Designing a minibinder against dephospho-CoA kinase

The surface covered by this binder is a stretch of helices and connecting loops on dephospho-CoA kinase from Candidatus Saccharibacteria, where hydrophobic side chains lie among polar and acidic ones. The binder has 65 residues and meets it with two helices. All structures and binding effects described here come from computation, and none is a laboratory measurement.

Target sequence: MTHPKNIKIISFAGLAGSGKTTATTYLTDKGYPKISFGNVIRVAMQKAHIDPTEENERSFIHELFQTNHEAFVAEQTIPQINALLAAGQHRIIADGSNTLNEYTALKQAYPGNFITVAIVAPKHLRHHRLAQRTIHPVAESEATKRDWTEIEFESKGGPIALADYYIINDRSIEQFHTAIDTLLTETGFSS

Starting binder: GDDDDEDDDEEMRRRFRALLSILRSMLKEAKEKGDDKRAKEIRDLMLDVFIEMFKELMRRKAARQ

Structure prediction before any mutation:
Amino acid sequence: MTHPKNIKIISFAGLAGSGKTTATTYLTDKGYPKISFGNVIRVAMQKAHIDPTEENERSFIHELFQTNHEAFVAEQTIPQINALLAAGQHRIIADGSNTLNEYTALKQAYPGNFITVAIVAPKHLRHHRLAQRTIHPVAESEATKRDWTEIEFESKGGPIALADYYIINDRSIEQFHTAIDTLLTETGFSS
Amino acid sequence: GDDDDEDDDEEMRRRFRALLSILRSMLKEAKEKGDDKRAKEIRDLMLDVFIEMFKELMRRKAARQ
């Protein structure tokens, strides 16, 4: 499939506490459309008449990883991205599973048009943020286990290591937004 | 006991993992051939197979409580 020259799809990768959700929210607040992994899962569960409770969703996602089927989810987002492209949306946020399989699938589907950005921060700062957040806090004593789970079980290390760009999120929110804005300009994602 | 329950669940996962792997290979072939209808049918089946395994795991968990 031939894609128009001026299409850009962006995703953010990072371990818990890095600020990847902040980056994604910053872009959706600017009005860019987003395709999300969670929405794909909730639609599938609803069609199957499985109550989309937080517990059921978490278990569903866990079993996707246990059965090595996370790439199936990446393929479910591609038709959704293509529908946005066909509707004239040329700047899209892919807020997916952020796994190596998803990275590979999206790079192959959108060669030259899929931009990946790793959001990184010192480990102690990420762990501190996880302990201090109000929603789903992670005690500092558990944060290392969370990092290993994300890398070894959830396959999140590859997209971070292979990212096209890196942003260090170790200062103010304003500095983080400025770094994101600079990146959007340099990549041509924004005018 | 609890160890036997987890072994039974893991055996079921292993059987479903093998089936889903076969379907994934078939999906790859359909996509390479541009056979969109077959690719859609295989994707739907992969989802159905995964859903059935997940429902059984939920049923087993409920039965143990």
């Amino acid at each position: 499939m031939t894609h128009p020259k001026n299409i850009k799809i962006i995703s953010f990768a990072g371990l818990a506490g890095s600020g990847k959700t902040t980056a994604t929210t910053y872009l959706t607040d600017k009005g860019y459309p987003k395709i999300s992994f969670g929405n794909v899962i909730r639609v599938a569960m609803q069609k199957a008449h499985i109550d989309p409770t937080e517990e059921n969703e978490r278990s569903f996602i866990h079993e996707l990883f246990q059965t090595n089927h996370e790439a199936f989810v990446a393929e479910q987002t591609i038709p959704q991205i293509n529908a946005l492209l066909a509707a004239g949306q040329h700047r899209i946020i892919a807020d997916g599973s952020n796994t190596l399989n998803e990275y590979t699938a999206l790079k192959q589907a959108y060669p030259g048009n899929f931009i990946t950005v790793a959001i990184v921060a010192p480990k102690h700062l990420r762990h501190h943020r996880l302990a201090q957040r109000t929603i789903h806090p992670v005690a500092e004593s558990e944060a290392t286990k969370r990092d290993w789970t994300e890398i070894e079980f959830e396959s999140k290390g590859g997209p971070i290591a292979l990212a096209d760009y890196y942003i260090i999120n170790d200062r103010s929110i304003e500095q983080f937004h400025t770094a994101i804005d600079t990146l959007l300009t340099e990549t041509g994602f924004s005018s | 006991g609890d160890d036997d329950d987890e072994d039974d669940d893991e055996e079921m996962r292993r059987r479903f993992r093998a089936l889903l792997s076969i379907l994934r290979s078939m999906l790859k072939e359909a996509k390479e051939k541009g056979d969109d209808k077959r690719a859609k049918e295989i994707r739907d089946l992969m989802l159905d197979v995964f859903i059935e395994m997940f429902k059984e795991l939920m049923r087993r968990k409920a039965a143990r409580q």

At the start, the binder's second helix lays Leu47, Phe50, Ile51 and Phe54 against the target, around its Phe60 and Phe72. From the first helix, Arg13 forms a salt bridge with target Glu63, and Arg17 hydrogen-bonds to the backbone of target Gln66. Every change is made in the binder, and each design is compared with the baseline, the best design so far.

What happens with aspartate in place of Lys40 and leucine in place of Ile51, both in the second helix?

Result: The design ranks better and becomes the baseline. Position 40 has no steady target contact either way. Leu51 keeps isoleucine's contacts with target Ala48 and Phe60 and adds Ala44, while binder Arg43 picks up target Gln76 and Pro79. Leucine's shape may suit this hydrophobic patch, though neither change is tested alone.

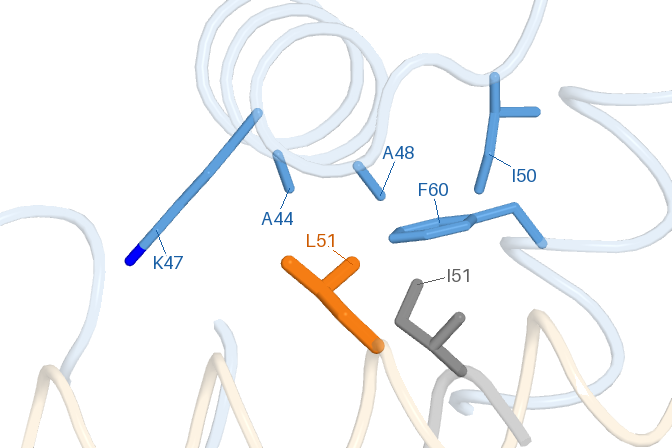
Leucine in place of Ile51 near target Ala44, Ala48 and Phe60, with the old side chain gray, the new one orange and target residues blue. Throughout, dashed lines are the polar contacts of just the one model drawn; a bond that most other predictions lack is treated as absent in the text.

How does the binder fare with valine in place of Arg17 and glutamine in place of Lys61?

Result: Predicted affinity is far lower. Valine lies against target Thr67 and His69, but its side chain cannot replace arginine's hydrogen bond to the Gln66 backbone. Gln61, in the second helix, gives up a salt bridge with target Glu55. Either loss could contribute.

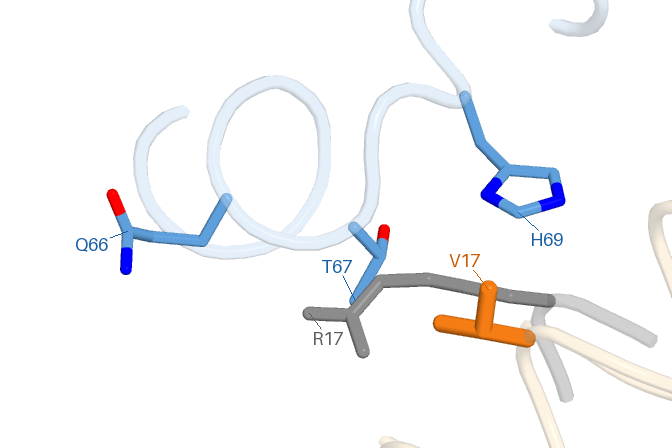
Valine in place of Arg17, with target Gln66, Thr67 and His69.

What about lysine in place of Arg17, with alanine in place of Asp48 in the second helix?

Result: The ranking is about the same, and the baseline stays. Lys17 rests on target Thr67 and Asn68 without the Gln66 hydrogen bond, and Ala48 drops a salt bridge with target Lys47. Neither link appears essential here; a long, positive side chain at 17 may be enough.

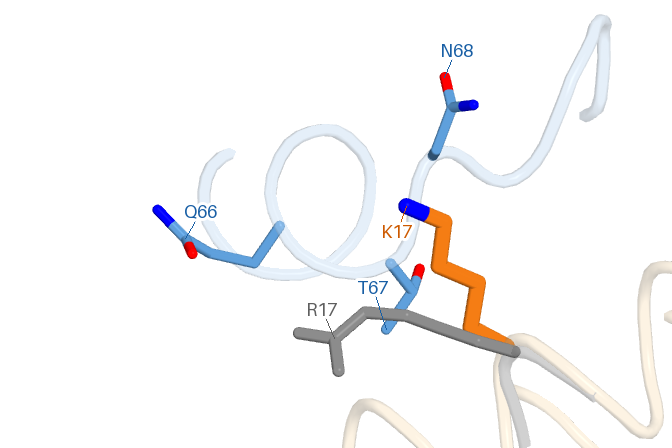
Lysine in place of Arg17, with target Gln66, Thr67 and Asn68.

Suppose the second helix has tyrosine in place of Asp36 and methionine in place of Phe50?

Result: The calculation shows no real preference, so neither is kept. Asp36 only grazes the target, and tyrosine finds no steady partner. Met50 retains target Phe60, Leu64 and Phe72 but loses Glu63, suggesting that a flexible hydrophobic chain can stand in for the ring.

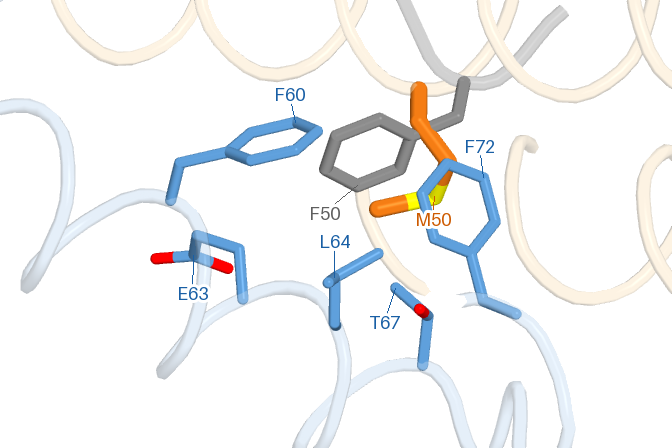
Methionine in place of Phe50, with target Phe60, Glu63, Leu64, Thr67 and Phe72.

And if methionine in place of Phe50 comes with phenylalanine in place of Arg24, in the first helix?

Result: This pair is predicted to stabilize the complex, and both changes enter the baseline. Where arginine hardly reaches target Asn68, Phe24 settles against Glu70 in the same loop. Met50 keeps all the old ring's partners and adds target Thr67. The previous design points toward Phe24 as the source of the gain, but does not isolate it.

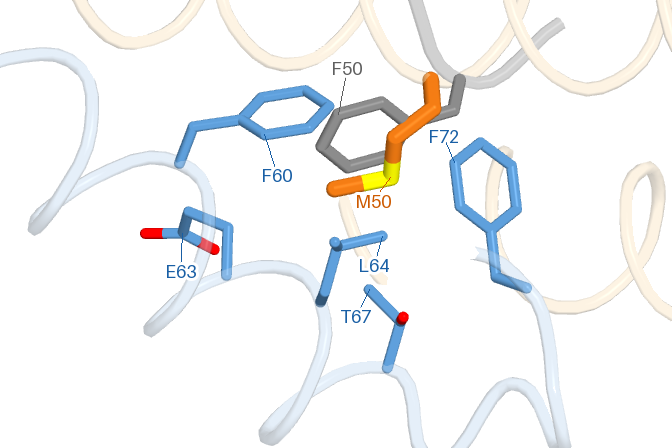
Methionine in place of Phe50, beside target Phe60, Leu64, Thr67 and Phe72.

What follows from leucine in place of Phe24 and phenylalanine in place of Leu27, both in the first helix?

Result: The design ranks worse. Leu24 touches target His69 instead of Glu70, and Phe27 only brushes Phe72 and Glu75, where leucine sits against Glu75. Both positions remain hydrophobic, so shape probably matters as well.

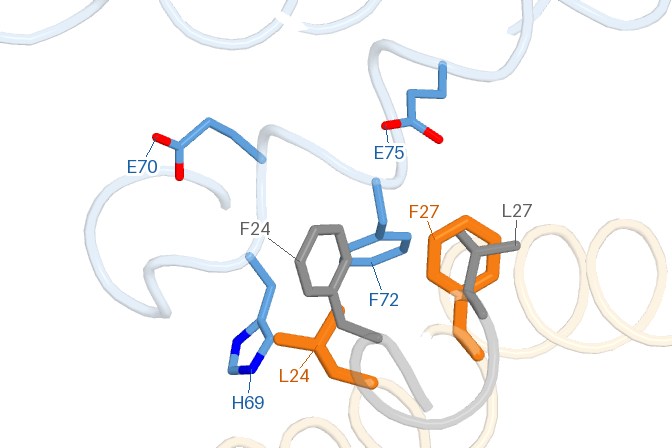
Leucine in place of Phe24 and phenylalanine in place of Leu27, with target His69, Glu70, Phe72 and Glu75.

What do tyrosine in place of Phe16, in the first helix, and tryptophan in place of Phe54 do?

Result: They are expected to help, and both join the baseline. Trp54 keeps phenylalanine's contacts with target Met45, Ile50, Asn56, Ser59, Phe60 and Glu63, and adds a hydrogen bond to Ser59. An indole, with its broad face and NH donor, plausibly suits this partly polar pocket. Tyr16 goes from no steady contact to a light touch on target Thr67, and Arg17 gains a bond to that residue's backbone, so the credit may be shared.

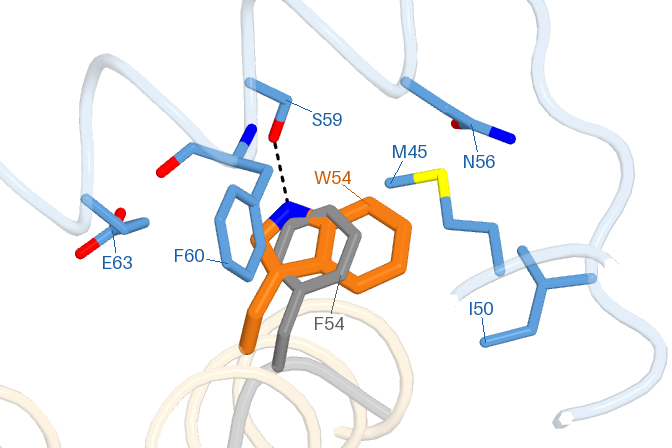
Tryptophan in place of Phe54, with target Met45, Ile50, Asn56, Ser59, Phe60 and Glu63.

How does the first helix take aspartate in place of Ser21 and methionine in place of Lys28?

Result: The calculation disfavors the pair. Neither original residue has a steady target contact; Asp21 now hydrogen-bonds to target His69, and Met28 grazes Glu75. Binder Phe24, however, shifts from target Asn68 and Glu70 to His69, which may cost more than the new bond returns.

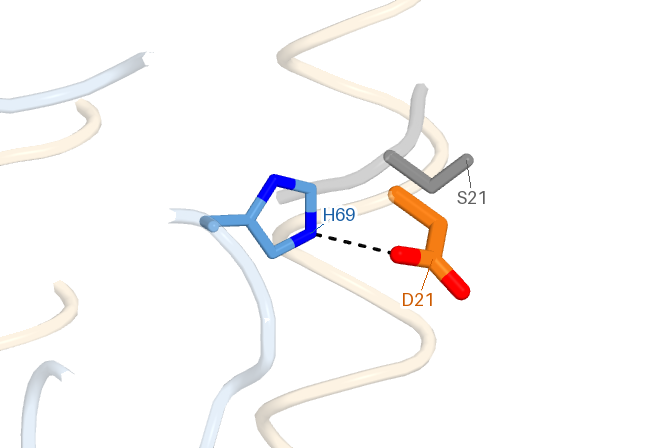
Aspartate in place of Ser21, with target His69.

What comes of lysine in place of Arg43 and histidine in place of Met53, both in the second helix?

Result: The pair is predicted to destabilize the complex greatly. Arg43 engages target Glu75 through a salt bridge and a backbone hydrogen bond, and also contacts Gln76, Ile78 and Pro79. Lysine holds only Glu75, without the salt bridge, so charge alone seems a poor substitute for arginine's broad, flat tip. His53 also contributes a difference, trading contact with target Thr67 for a hydrogen bond to Glu63.

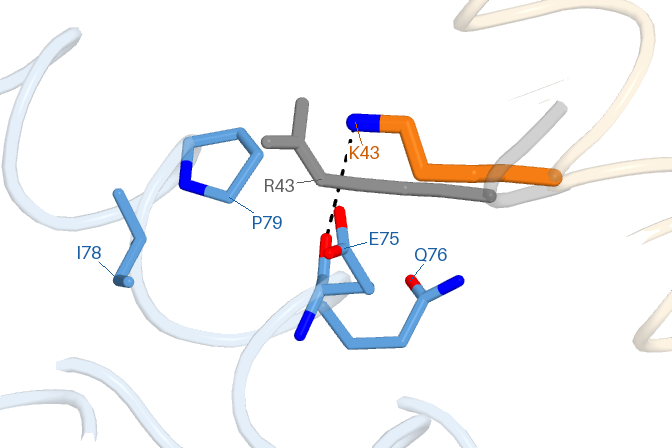
Lysine in place of Arg43, with target Glu75, Gln76, Ile78 and Pro79.

Where does tyrosine in place of Arg13 lead, alongside isoleucine in place of Met46 in the second helix?

Result: The design ranks far worse. Tyr13 hydrogen-bonds to target Glu63 and touches Thr67, but the salt bridge is gone, as are both of binder Arg17's bonds to the target backbone. Ile46 meets target Phe72 as methionine does, which makes the first helix the likelier source of trouble.

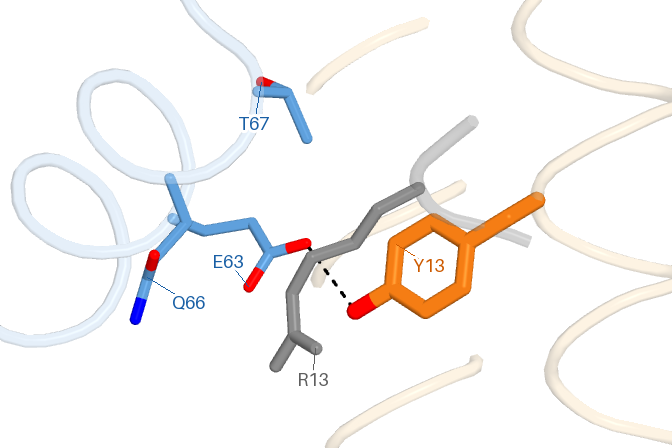
Tyrosine in place of Arg13, with target Glu63, Gln66 and Thr67.

What if there is glutamate in place of Phe24 and glutamate in place of Asp40?

Result: These changes are expected to hurt. In this baseline Phe24 covers target Asn68, Glu70, Ala71 and Phe72, whereas glutamate merely skims His69. An acid is probably ill suited to a patch that already holds Glu70. Position 40 loses only a faint touch on target Pro79.

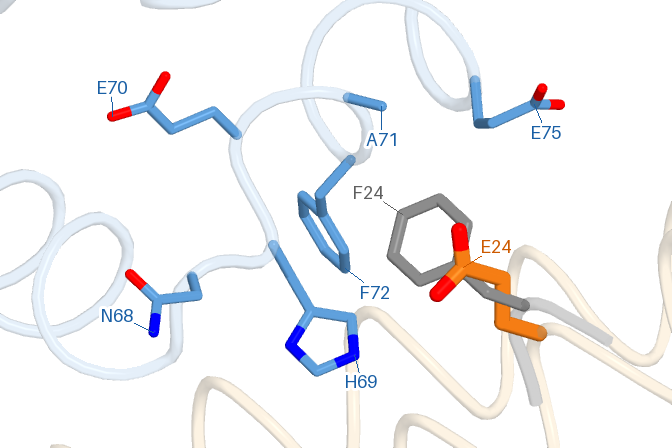
Glutamate in place of Phe24, with target Asn68 through Phe72 and Glu75.

How do phenylalanine in place of Met50 and phenylalanine in place of Trp54, the starting residues, compare?

Result: Predicted affinity is lower. Phe50 keeps methionine's partners and adds target Thr67, but Phe54 loses Met45, Asn56 and the hydrogen bond to Ser59. Binder Phe24 also sheds most of its contacts. This fits a preference for tryptophan at 54, though position 50 could play a part.

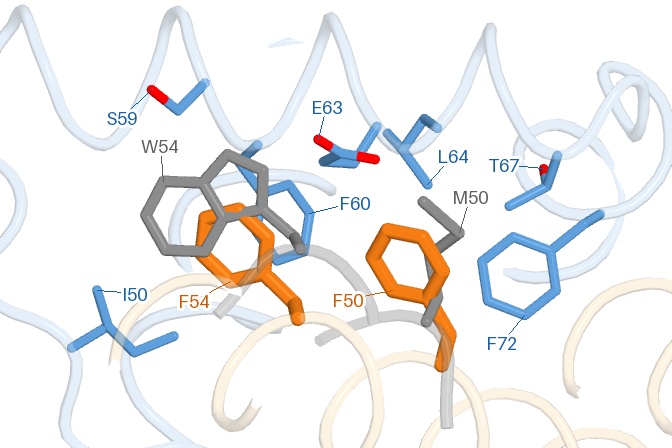
Phenylalanine in place of both Trp54 and Met50, with target Ile50, Ser59, Phe60, Leu64 and Phe72.

What is the effect of lysine in place of Leu27 and histidine in place of Leu47?

Result: The design ranks far worse, and the calculation cannot place the binder with confidence, so no new contacts can be described. In the baseline, Leu27 rests on target Glu75 and Leu47 on Val40, Ala44 and Phe72. A polar ring in that hydrophobic cluster is a plausible cause.

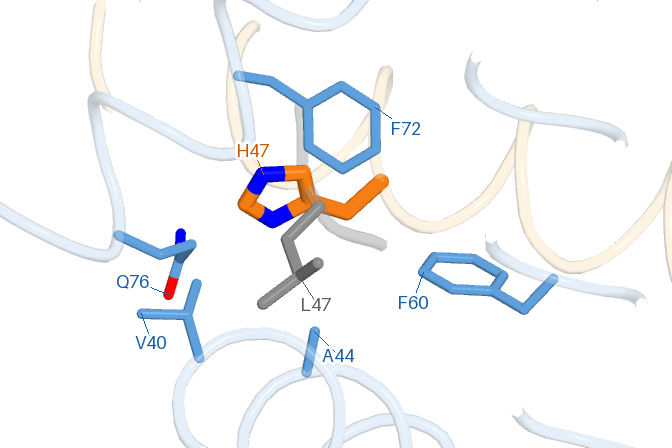
Histidine in place of Leu47, with target Val40, Ala44, Phe60, Phe72 and Gln76.

What about leucine in place of Arg43 and glycine in place of Met46?

Result: The calculation strongly disfavors them. Leu43 still contacts target Glu75, Gln76 and Pro79, and reaches Phe72, but has no salt bridge or hydrogen bond to Glu75. Gly46 scarcely meets Phe72, and binder Leu47 loses it too. Glycine may also loosen the helix.

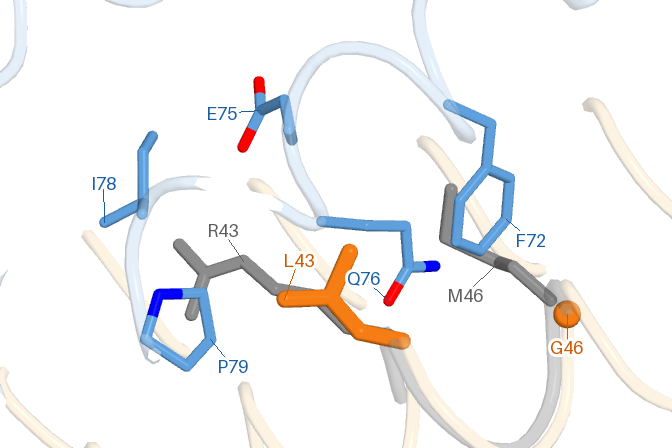
Leucine in place of Arg43 and glycine in place of Met46, with target Phe72, Glu75, Gln76, Ile78 and Pro79.

How does the binder respond to methionine in place of Arg13 and proline in place of Arg17?

Result: Predicted affinity falls sharply. Neither new residue holds a steady target contact, so the salt bridge to Glu63 and the bonds to the Gln66 and Thr67 backbone all vanish. Proline, lacking a backbone NH, may distort the first helix as well.

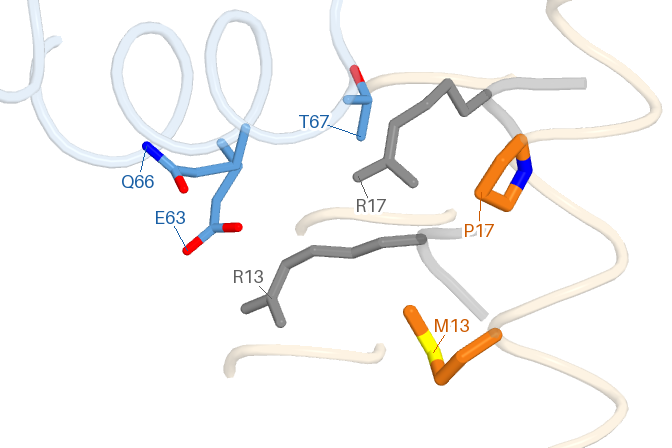
Proline in place of Arg17 and methionine in place of Arg13, with target Glu63, Gln66 and Thr67.

Suppose there is tyrosine in place of Arg17 and glutamate in place of Phe24?

Result: The design ranks far worse. Tyr17 hydrogen-bonds to target Thr67 and touches His69, but loses Gln66, while Glu24 retains only target Phe72. The drop exceeds that of the earlier design with Glu24, suggesting that tyrosine adds a cost of its own.

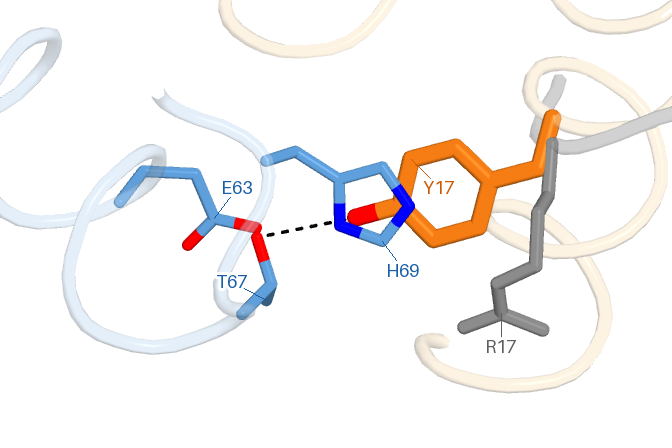
Tyrosine in place of Arg17, with target Glu63, Thr67 and His69 and the old binder laid onto the new pose.

What happens with methionine in place of Arg13 and glutamate in place of Leu27?

Result: The pair is expected to hurt badly. Met13 gives up the salt bridge to target Glu63 and barely reaches Thr67, and binder Arg17 loses its bonds to the target backbone. Glu27 puts a negative charge beside target Glu75, where leucine had rested, so repulsion probably adds to the loss.

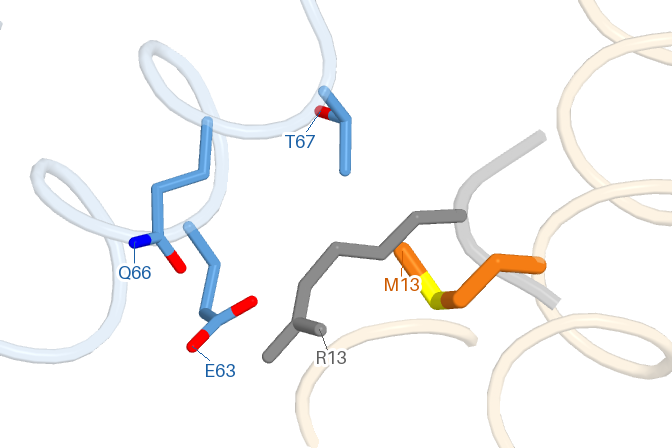
Methionine in place of Arg13, with target Glu63, Gln66 and Thr67.

The best design overall is the baseline carrying Tyr16, Phe24, Asp40, Met50, Leu51 and Trp54. It ranks far better than the start, and its interface is predicted with confidence.

Final binder: GDDDDEDDDEEMRRRYRALLSILFSMLKEAKEKGDDKRADEIRDLMLDVMLEMWKELMRRKAARQ

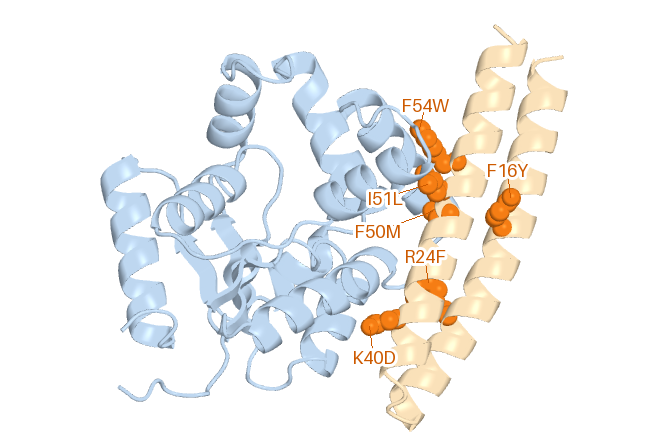
The whole final complex, with the target pale blue, the binder pale orange and the side chains that differ from the start as orange spheres.

What does this target want? Because the changes come in pairs, each preference is an inference. The predictions favor a hydrophobic core on the binder's second helix: leucines at 47 and 51 over target Ala44, methionine at 46 against Phe72, and methionine or phenylalanine at 50 spanning Phe60 and Phe72. At 54 they favor tryptophan, which fills the pocket and bonds to target Ser59. On the first helix, they favor phenylalanine at 24 over the target's Asn68 to Phe72 stretch, and leucine at 27.

Around that core, the predictions favor positive side chains: arginine at 13 for target Glu63, arginine at 43 for Glu75, and arginine or perhaps lysine at 17, near Thr67. They disfavor designs that replace these with uncharged residues, shorten Arg43 to lysine, put acids near target Glu70 or Glu75, make position 47 polar, or bring glycine or proline into the contact helices.